Side-chain substitutions in a nanobody against a SocA-like Panacea domain protein

The target was an antitoxin SocA-like Panacea domain-containing protein from Acidobacteriota, possibly one domain of a longer protein. The binder was a nanobody, a single antibody domain that contacts its target mainly through three loops, CDR1 to CDR3. Structures and the direction of every binding change alike came from computation; nothing was confirmed by measurement.

Target sequence: MKDSQFFANPANLHFEFPLPDKEARFKELVLYISHQCTDDPTYSKIKLLKILFFADFESYGAHGVPITGLPYRKLPYGPCPVDFPRLQEEMLRNKQIQIFARRVYEHSSQRLFPLQEPTFDFVSARDISIVDGWVRFFWNKTAKEVSEYSHGKAWKVTKDAELIPYEAVFISDEPVTFEDLSRVKELASKYGWKL

The modelled site combined helices with nearby loops. It offered positive charge at Arg25, Arg126 and Arg136, negative charge at Asp127, greasy surface at Leu19, Val65, Phe120 and Ala125, and small polar groups at Ser124 and Ser129. Binder residues are numbered sequentially along the chain, not by an antibody scheme. Each candidate carried two substitutions and was compared with the baseline, the best design so far. The starting design was the first baseline.

Starting binder sequence: QVQLVESGGGSVQAGGSLRLSCAASGVTFSYLAMGWFRQAPGKQREFVAAIYSRGGPTYYADSVKGRFTITRDNAKNTMYLQMDSLKPEDTAVYYCNAELEYPKGTYKNYWGQGTQVTVSS

Structure prediction before any mutation:
Amino acid sequence: MKDSQFFANPANLHFEFPLPDKEARFKELVLYISHQCTDDPTYSKIKLLKILFFADFESYGAHGVPITGLPYRKLPYGPCPVDFPRLQEEMLRNKQIQIFARRVYEHSSQRLFPLQEPTFDFVSARDISIVDGWVRFFWNKTAKEVSEYSHGKAWKVTKDAELIPYEAVFISDEPVTFEDLSRVKELASKYGWKL
Amino acid sequence: QVQLVESGGGSVQAGGSLRLSCAASGVTFSYLAMGWFRQAPGKQREFVAAIYSRGGPTYYADSVKGRFTITRDNAKNTMYLQMDSLKPEDTAVYYCNAELEYPKGTYKNYWGQGTQVTVSS
């Protein structure tokens, strides 16, 4: 199926899923990812948001259902959950996370530190296997590299501030780096996708 | 209702092997994505391995890759974890996890009660 025909009927697109406990799933993943990224020197809020985006979209592409099902919006630094500002505030208020800022030259970088352990009440072994793949893929990558990786064809054709359909996972651009090609091959091998 | 029952835990010397089993009932087994977690005393629960519902990909935590093998037998409604080259650091309670997948329109996460694995130096 050609990419242009894939989006011919927008009524078939999913911008979110009404999964039970979706916000609890999100908070559990934030705690998990922040724990796993303790030793990643480039871990930041931007990296967290891209791990979440790619894990949610991979889960949909591979299994027909995302992990959280939250809606994602196109923003200048890449896809972001629509509800992230509110959910972050809730986690801060409830002492689930703390955020530290560090200035590097003219820029500020925010890093989330988990104050609680993930309980795994909501996310499964399958969900974690997907998230771990993206944690490893983005390990040691800068915020710019992670953001640029999230600017694929579907992001480019989505209008600013508009929602990104989950079906965008099926749109594949040519790899822009050797690392991008390696990840595409890894996913293709994992799920049996044709390259 | 989905029930998960673990078995096969026990004590073993370092370098030894154990095979854990998780029998599932109350559901069509092929609709379950399954996996193993473990929790050592004083530590948080951690992911060990996953196997997807269609007998497809397997995935392993780095700490067990190459030593542990997850499999499933749909005819027996059972998932297994073969644990070889066991180390004292593998000592933990091992928990079976399952998720009923989207085609049923319900996403529920299920846990077994756990089985103890003890590896002596």

The first candidate combined Pro103Glu and Tyr107Arg, both in CDR3. It scored above the baseline. Position 103 had no steady target contact before or after. Tyr107 had packed against the target's Leu19 and Val65; Arg107 instead formed a salt bridge with Asp127 and a hydrogen bond to the backbone of Pro66, despite lying near the like-charged Arg25 and Arg126. The new pairing of opposite charges may have helped, though the two substitutions were not separated. Both were carried forward into the baseline.

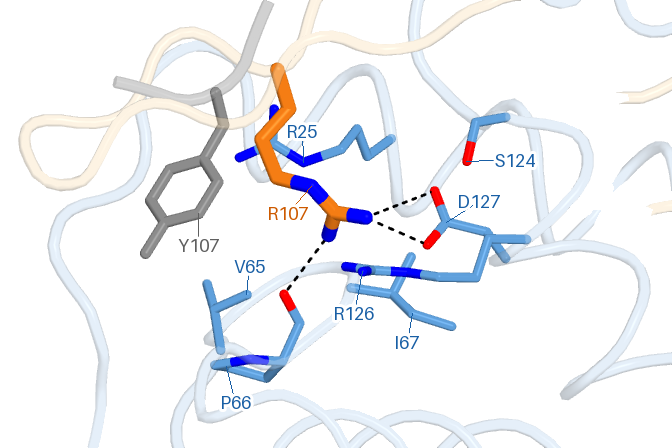
Close-up of Tyr107Arg, old side chain gray and new one orange, with target residues including Arg25, Pro66, Arg126 and Asp127 in blue. The close-ups each come from a single predicted structure, whose polar contacts are dashed; the text follows the consensus of the predictions, so the two can differ.

Next came Gly35Leu in CDR1 with Tyr59Lys in CDR2. By the model, this candidate was far less likely to bind. Gly35 had only grazed the target's Ala125, while Tyr59 had packed on Ser129. The model gave no dependable placement for the new complex, so its contacts are unknown. Leucine's extra bulk where there had been no side chain is one possible reason. The baseline stayed unchanged.

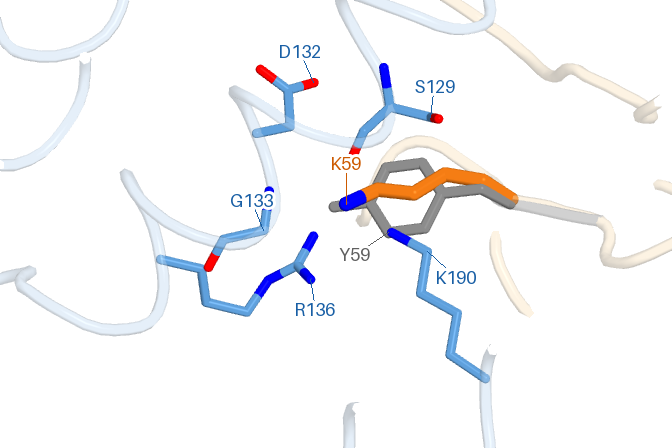
Close-up of Tyr59Lys, laid onto the earlier design's pose, with target residues including Ser129, Asp132 and Arg136.

Glu101Trp and Asn109Arg, both in CDR3, were then tried together. The pair scored far below the baseline, which was kept. Glu101 had held a salt bridge with the target's Arg126, and the side chain of Asn109 had hydrogen-bonded to the backbone of Phe120 and Val123 while packing on Ser124. No trustworthy pose replaced these contacts. Tryptophan carries no charge to pair with Arg126, which may have contributed.

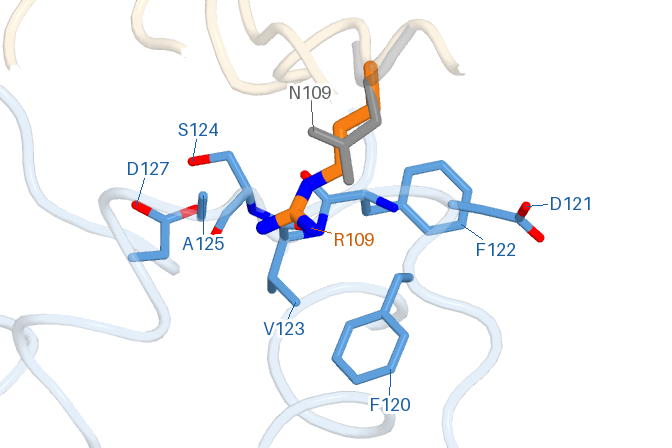
Close-up of Asn109Arg, laid onto the earlier design's pose, with target residues including Phe120, Val123 and Ser124.

Another CDR3 candidate joined Glu99Tyr to Asn109Trp. It was predicted to bind far more weakly, and the baseline stood. Glu99 had hydrogen-bonded to the target's Ser124 and packed against it, although its charge lay close to that of Asp127. Asn109 had made its backbone hydrogen bonds nearby. The model could not place the variant reliably. Two large aromatic rings in place of smaller polar side chains may have been too bulky here.

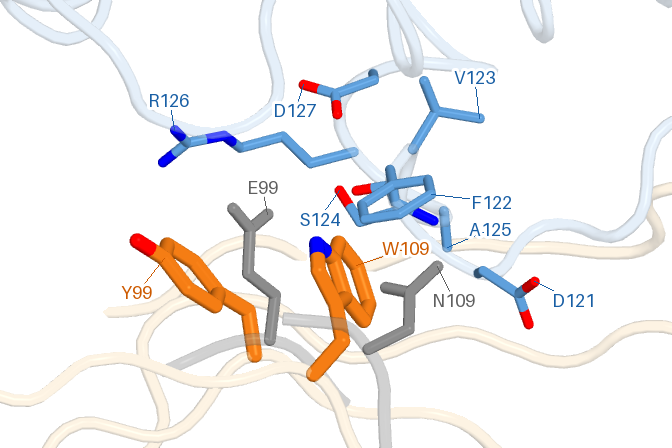
Close-up of Asn109Trp and Glu99Tyr, laid onto the earlier design's pose, with target residues including Val123, Ser124 and Asp127.

Asn97Lys and Glu101Leu made up the following candidate, again in CDR3. Its predicted binding was much weaker than the baseline's, so neither substitution was kept. The side chain of Asn97 had hydrogen-bonded to the backbone of the target's Ala125, and Glu101 had paired with Arg126. Leucine cannot supply the negative charge that Arg126 had met, a likely part of the loss. With no reliable pose, the effect of Lys97 remains unclear.

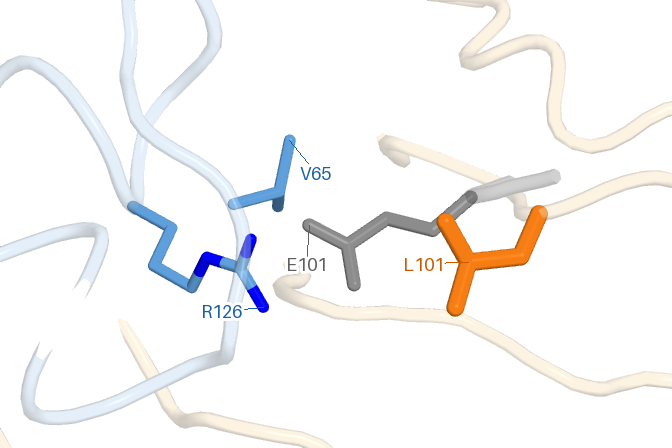
Close-up of Glu101Leu, laid onto the earlier design's pose, with the target's Val65 and Arg126.

Tyr52Glu in CDR2 was paired with Asn97Phe in CDR3. The model rated this candidate far less likely to bind, and the baseline did not move. Tyr52 had packed on the target's His63 and Arg126 and hydrogen-bonded to Ser129. Asn97 had held the backbone of Ala125. Phenylalanine has no polar side-chain group to replace that hydrogen bond, which may have mattered, but the complex was not confidently placed and the pair cannot be untangled.

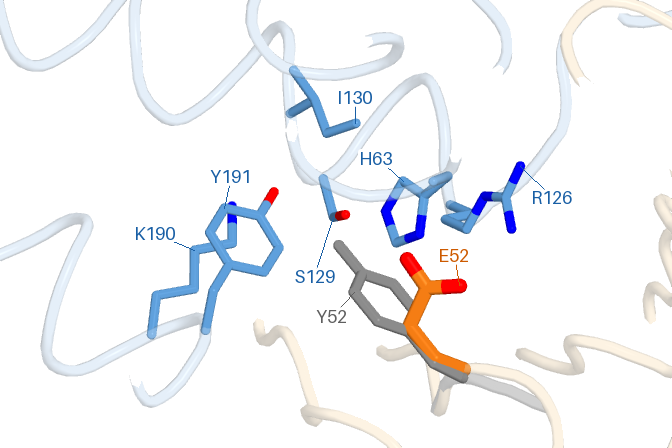
Close-up of Tyr52Glu, laid onto the earlier design's pose, with target residues including His63, Arg126 and Ser129.

In the next candidate, Tyr59Asn in CDR2 accompanied Glu99Tyr in CDR3. It scored far below the baseline, which again stayed in place. Tyr59 had packed on the target's Ser129, and Glu99 had held Ser124. Neither new side chain had a dependable position. Glu99Tyr had now appeared in two poorly ranked pairs with different partners. Its loss of charge beside a site rich in arginine is a plausible cause, not an isolated one.

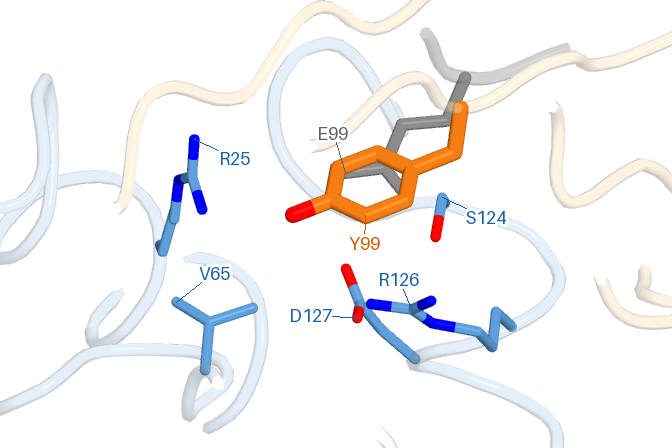
Close-up of Glu99Tyr, with target residues including Arg25, Ser124, Arg126 and Asp127.

Tyr52Ala in CDR2 and Arg107Phe in CDR3 were combined next. Far weaker binding was predicted, and both were dropped. Tyr52 had touched the target's His63, Arg126 and Ser129; Arg107 had paired with Asp127 and hydrogen-bonded to the backbone of Pro66. The model offered no firm pose in return. Phenylalanine cannot make a salt bridge with Asp127, which may explain part of the drop.

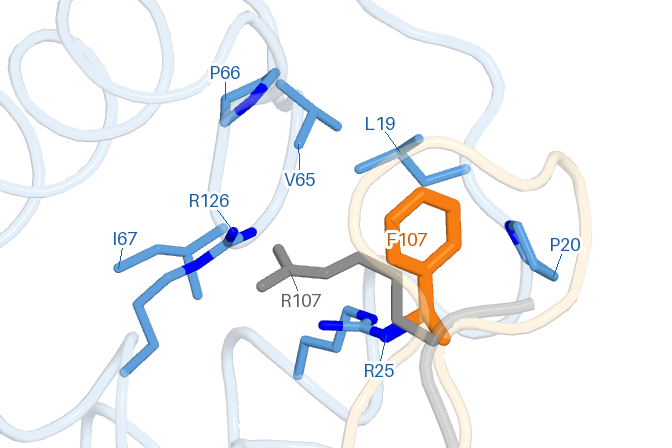
Close-up of Arg107Phe, with target residues including Leu19, Arg25, Val65 and Pro66.

Tyr52Asp and Tyr59Lys, both in CDR2, formed another candidate. This one was more likely to bind than the baseline, by the model. Asp52 gave up the tyrosine's packing and its hydrogen bond to the target's Ser129, but gained a hydrogen bond to His63 and a salt bridge with Arg126. Lys59 still packed on Ser129. Elsewhere, Glu99 now paired with Arg25, and Tyr102 packed on Leu19 and Val65. Asp52's negative charge facing Arg126 is a reasonable explanation, though Lys59 came with it. Both joined the baseline, alongside Glu103 and Arg107.

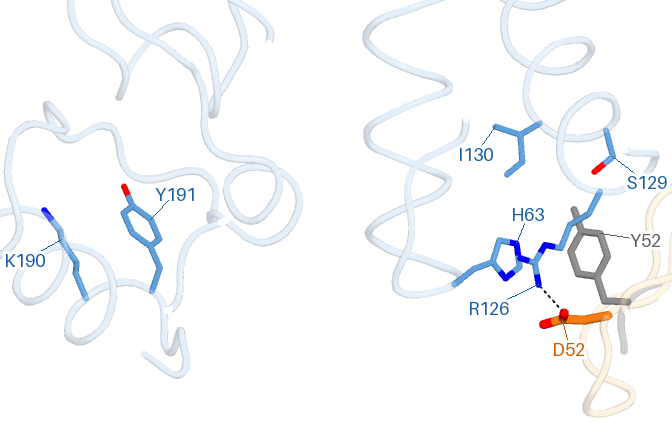
Close-up of Tyr52Asp, with target residues including His63, Arg126 and Ser129.

Two further CDR2 substitutions, Ser53Trp and Pro57Ser, were tested on this new baseline. The candidate scored far below it and was set aside. Neither position had a steady target contact before or after. Glu99 lost its salt bridge with the target's Arg25, while Asn97 gained packing on Ser124 and Asn109 on Phe122. These mixed changes do not account for so large a drop.

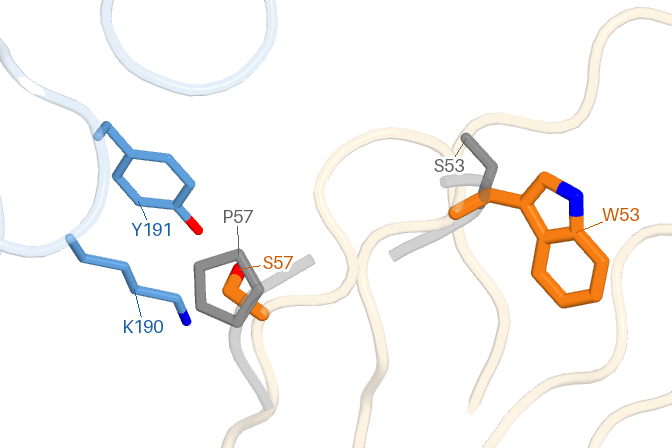
Close-up of Ser53Trp and Pro57Ser, with the target's Lys190 and Tyr191.

Pro57Ser returned, this time with Tyr102Gly in CDR3. Predicted binding was again far weaker, and the baseline held. Tyr102 had packed on the target's Leu19 and Val65, whereas glycine has no side chain with which to do so. Asp52 also lost its contacts with His63 and Arg126, and Glu99 its salt bridge with Arg25; Arg107 gained packing on Leu19. With so much shifting together, neither substitution can be singled out.

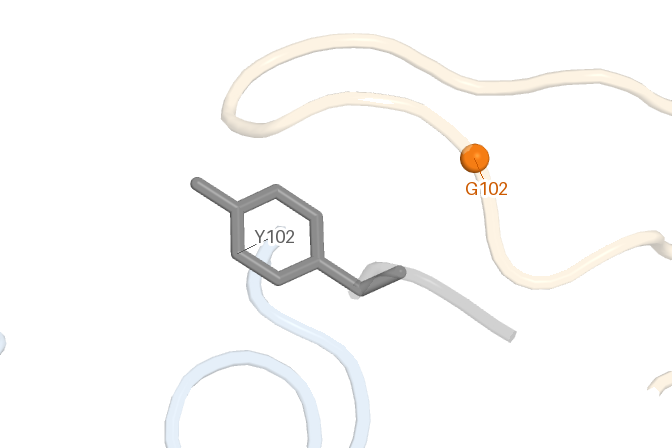
Close-up of Tyr102Gly, the old binder laid onto the new pose, with no target residue close enough to be drawn.

Ala33Gly in CDR1 and Asn97Tyr in CDR3 came next. By the model, the pair was far less likely to bind, so it was not adopted. Ala33 had packed on the target's Arg126, and Asn97 had hydrogen-bonded to the backbone of Ala125. No secure arrangement emerged for the variant. Tyrosine is much larger than asparagine and may not have fitted the same space, but the loss of Ala33's small contact came with it.

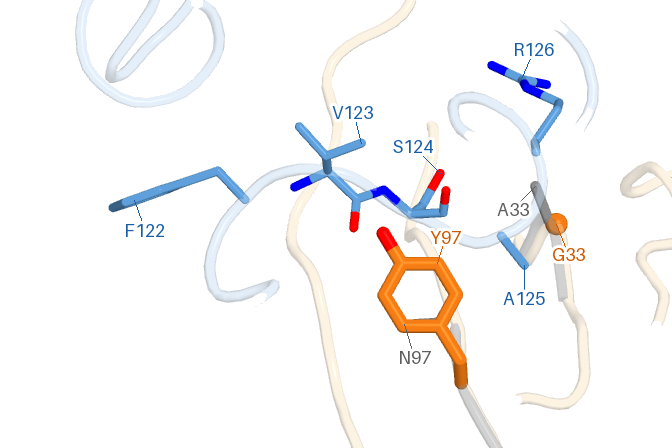
Close-up of Asn97Tyr and Ala33Gly, laid onto the earlier design's pose, with target residues including Ser124, Ala125 and Arg126.

Tyr102Gln and Asn109Ile, both in CDR3, followed. The candidate scored level with the baseline, which was retained. Gln102 lost the packing on the target's Leu19 and Val65, and Glu99 lost its pairing with Arg25. Ile109 gave up the hydrogen bonds to the backbone of Phe120 and Val123, but packed on Phe122, Val123 and Ser124. That greasy contact may have offset the losses.

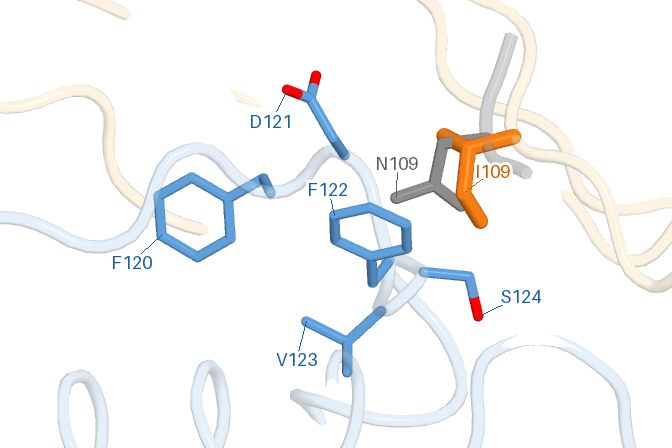
Close-up of Asn109Ile, with target residues including Phe120, Phe122, Val123 and Ser124.

Gly35Leu reappeared beside Asn109Trp, joining CDR1 and CDR3 changes. It was predicted to bind far more weakly than the baseline, and neither was kept. Gly35 had lightly touched the target's Ala125; Asn109 had bonded to the backbone of Phe120 and Val123 and packed on Asp121 and Ser124. The modelled complex was too uncertain to show what took their place. Both substitutions added considerable bulk, a possible shared problem.

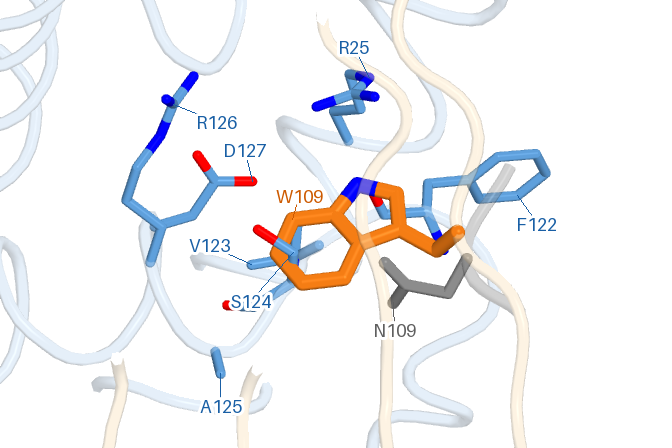
Close-up of Asn109Trp, laid onto the earlier design's pose, with target residues including Val123, Ser124 and Ala125.

Asp52Gly in CDR2 was joined with Arg107Phe in CDR3. The result scored far below the baseline, leaving it unchanged. Asp52 had paired with the target's Arg126 and hydrogen-bonded to His63, contacts glycine's missing side chain cannot make. Arg107 by then only grazed Pro20 and Arg25, so its old contacts say little about the effect of phenylalanine. Without a reliable pose, the cause stayed open.

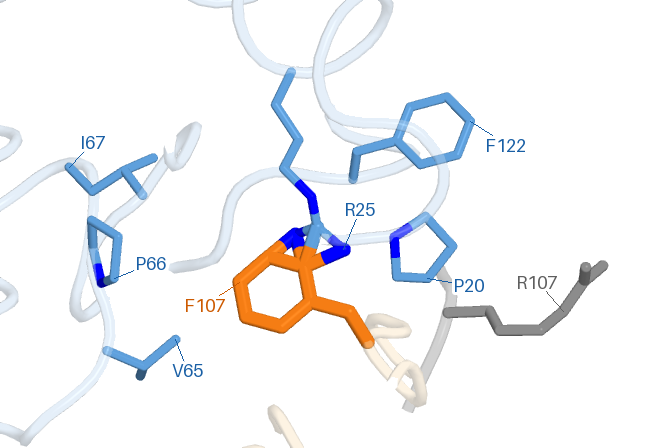
Close-up of Arg107Phe, with target residues including Pro20, Arg25 and Val65.

Asp52Pro in CDR2 and Asn109Val in CDR3 were tried together. The model put this candidate on a par with the baseline, so no change was carried forward. Pro52 lost the contacts with the target's His63 and Arg126, and Glu101 lost its salt bridge with Arg126. Glu99, however, switched its pairing from Arg25 to Arg126, while Val109 packed on Phe122, Val123 and Ser124. The replacement charge pairing may have softened the loss of Asp52.

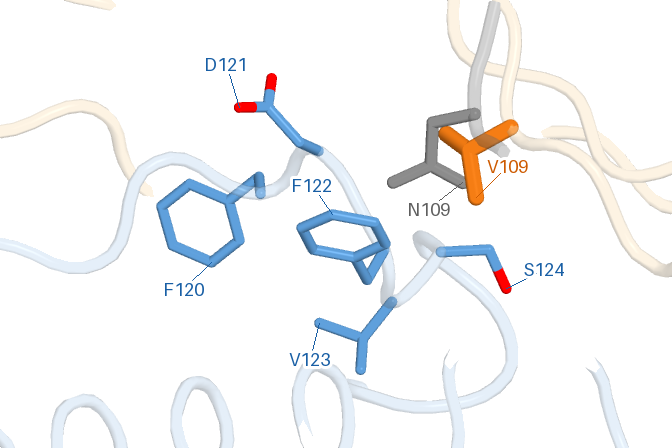
Close-up of Asn109Val, with target residues including Phe120, Phe122, Val123 and Ser124.

Ala50Lys in CDR2 was combined with Asn109Leu in CDR3. Much weaker binding was predicted, and the baseline remained. Leu109 packed on the target's Phe122, Val123 and Ser124, just as isoleucine and valine had. Lys50 packed on Ala125 and Ser129, but Asp52 lost its contacts with His63 and Arg126, and Tyr102 its contact with Leu19. Suspicion therefore leans towards the long, charged lysine replacing a small alanine, without proof.

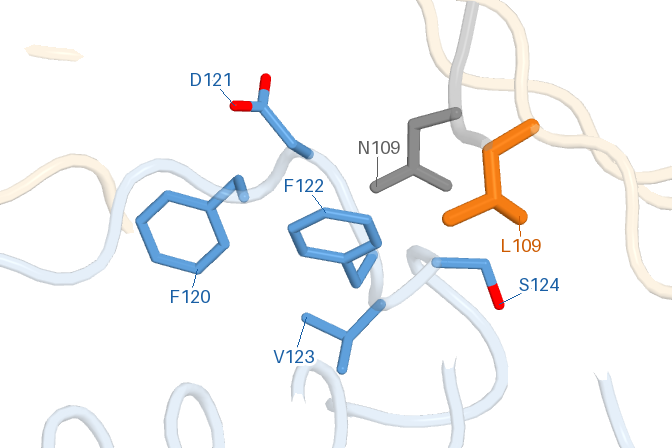
Close-up of Asn109Leu, with target residues including Phe120, Phe122, Val123 and Ser124.

Gly35Ile in CDR1 and Thr106Phe in CDR3 made up another candidate. It was far less likely to bind than the baseline, by the model, and was not adopted. Gly35 had lightly touched the target's Ala125, and Thr106 had grazed Pro20. The new side chains had no dependable placement. Both are much larger than those they replaced, so crowding is a fair inference, though which one mattered is unknown.

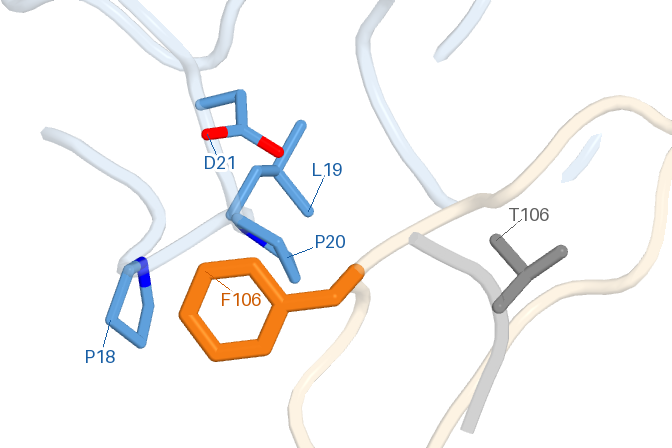
Close-up of Thr106Phe, laid onto the earlier design's pose, with the target's Pro18, Leu19, Pro20 and Asp21.

The best design overall therefore carried Pro103Glu, Tyr107Arg, Tyr52Asp and Tyr59Lys, and was predicted to bind far more tightly than the starting design.

Final binder sequence: QVQLVESGGGSVQAGGSLRLSCAASGVTFSYLAMGWFRQAPGKQREFVAAIDSRGGPTKYADSVKGRFTITRDNAKNTMYLQMDSLKPEDTAVYYCNAELEYEKGTRKNYWGQGTQVTVSS

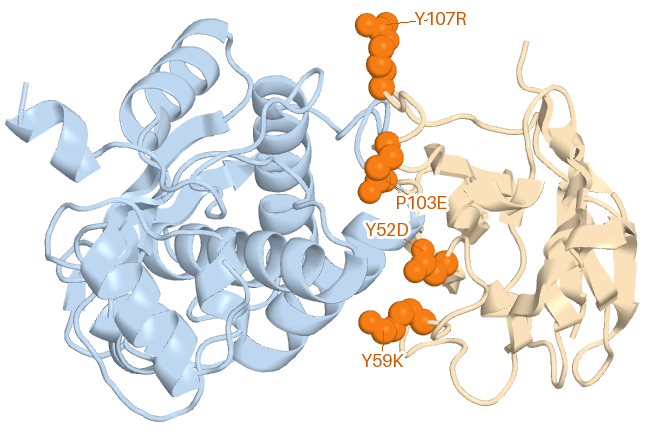
The whole final complex, target pale blue and binder pale orange, with the side chains that differ from the start as orange spheres.

What this target wants, according to the predictions, is a binder that meets its arginines with negative charge and keeps a close fit around Ala125. Glu99 and Glu101 faced Arg25 and Arg126 in the final model, and every uncharged replacement tried there belonged to a candidate that fell far behind. At position 52, aspartate is favored, but not strictly required: proline held level alongside Asn109Val, while glutamate, alanine and glycine appeared in pairs that did badly.

Asparagine is favored at 97, where its side chain reached the backbone of Ala125; lysine, phenylalanine and tyrosine all featured in much weaker candidates. Position 109 was more forgiving. Asparagine, isoleucine and valine all appeared in designs at the top level, whereas arginine and tryptophan did not. Leucine there remains unresolved, because it came with Ala50Lys.

Small residues look safest at 33, 35 and 50, near Ala125 and Arg126, although no change there was tested alone. Arginine at 107 is preferred over phenylalanine, and lysine at 59 is acceptable beside Asp52. Tyr102 added greasy contact with Leu19 and Val65, yet glutamine in its place did not lower the ranking when paired with Ile109. Pro57 is best left alone, on uncertain grounds, since both candidates that changed it fell sharply.

Framework residues Phe37, Arg45, Phe47 and Trp111 packed around Phe120, Ala125, Ile128 and Ser129 in the final model. They were never varied, so keeping them is a cautious choice rather than a tested rule. The predictions advise against adding bulk near Ala125 and against removing the negative charges that face the arginines.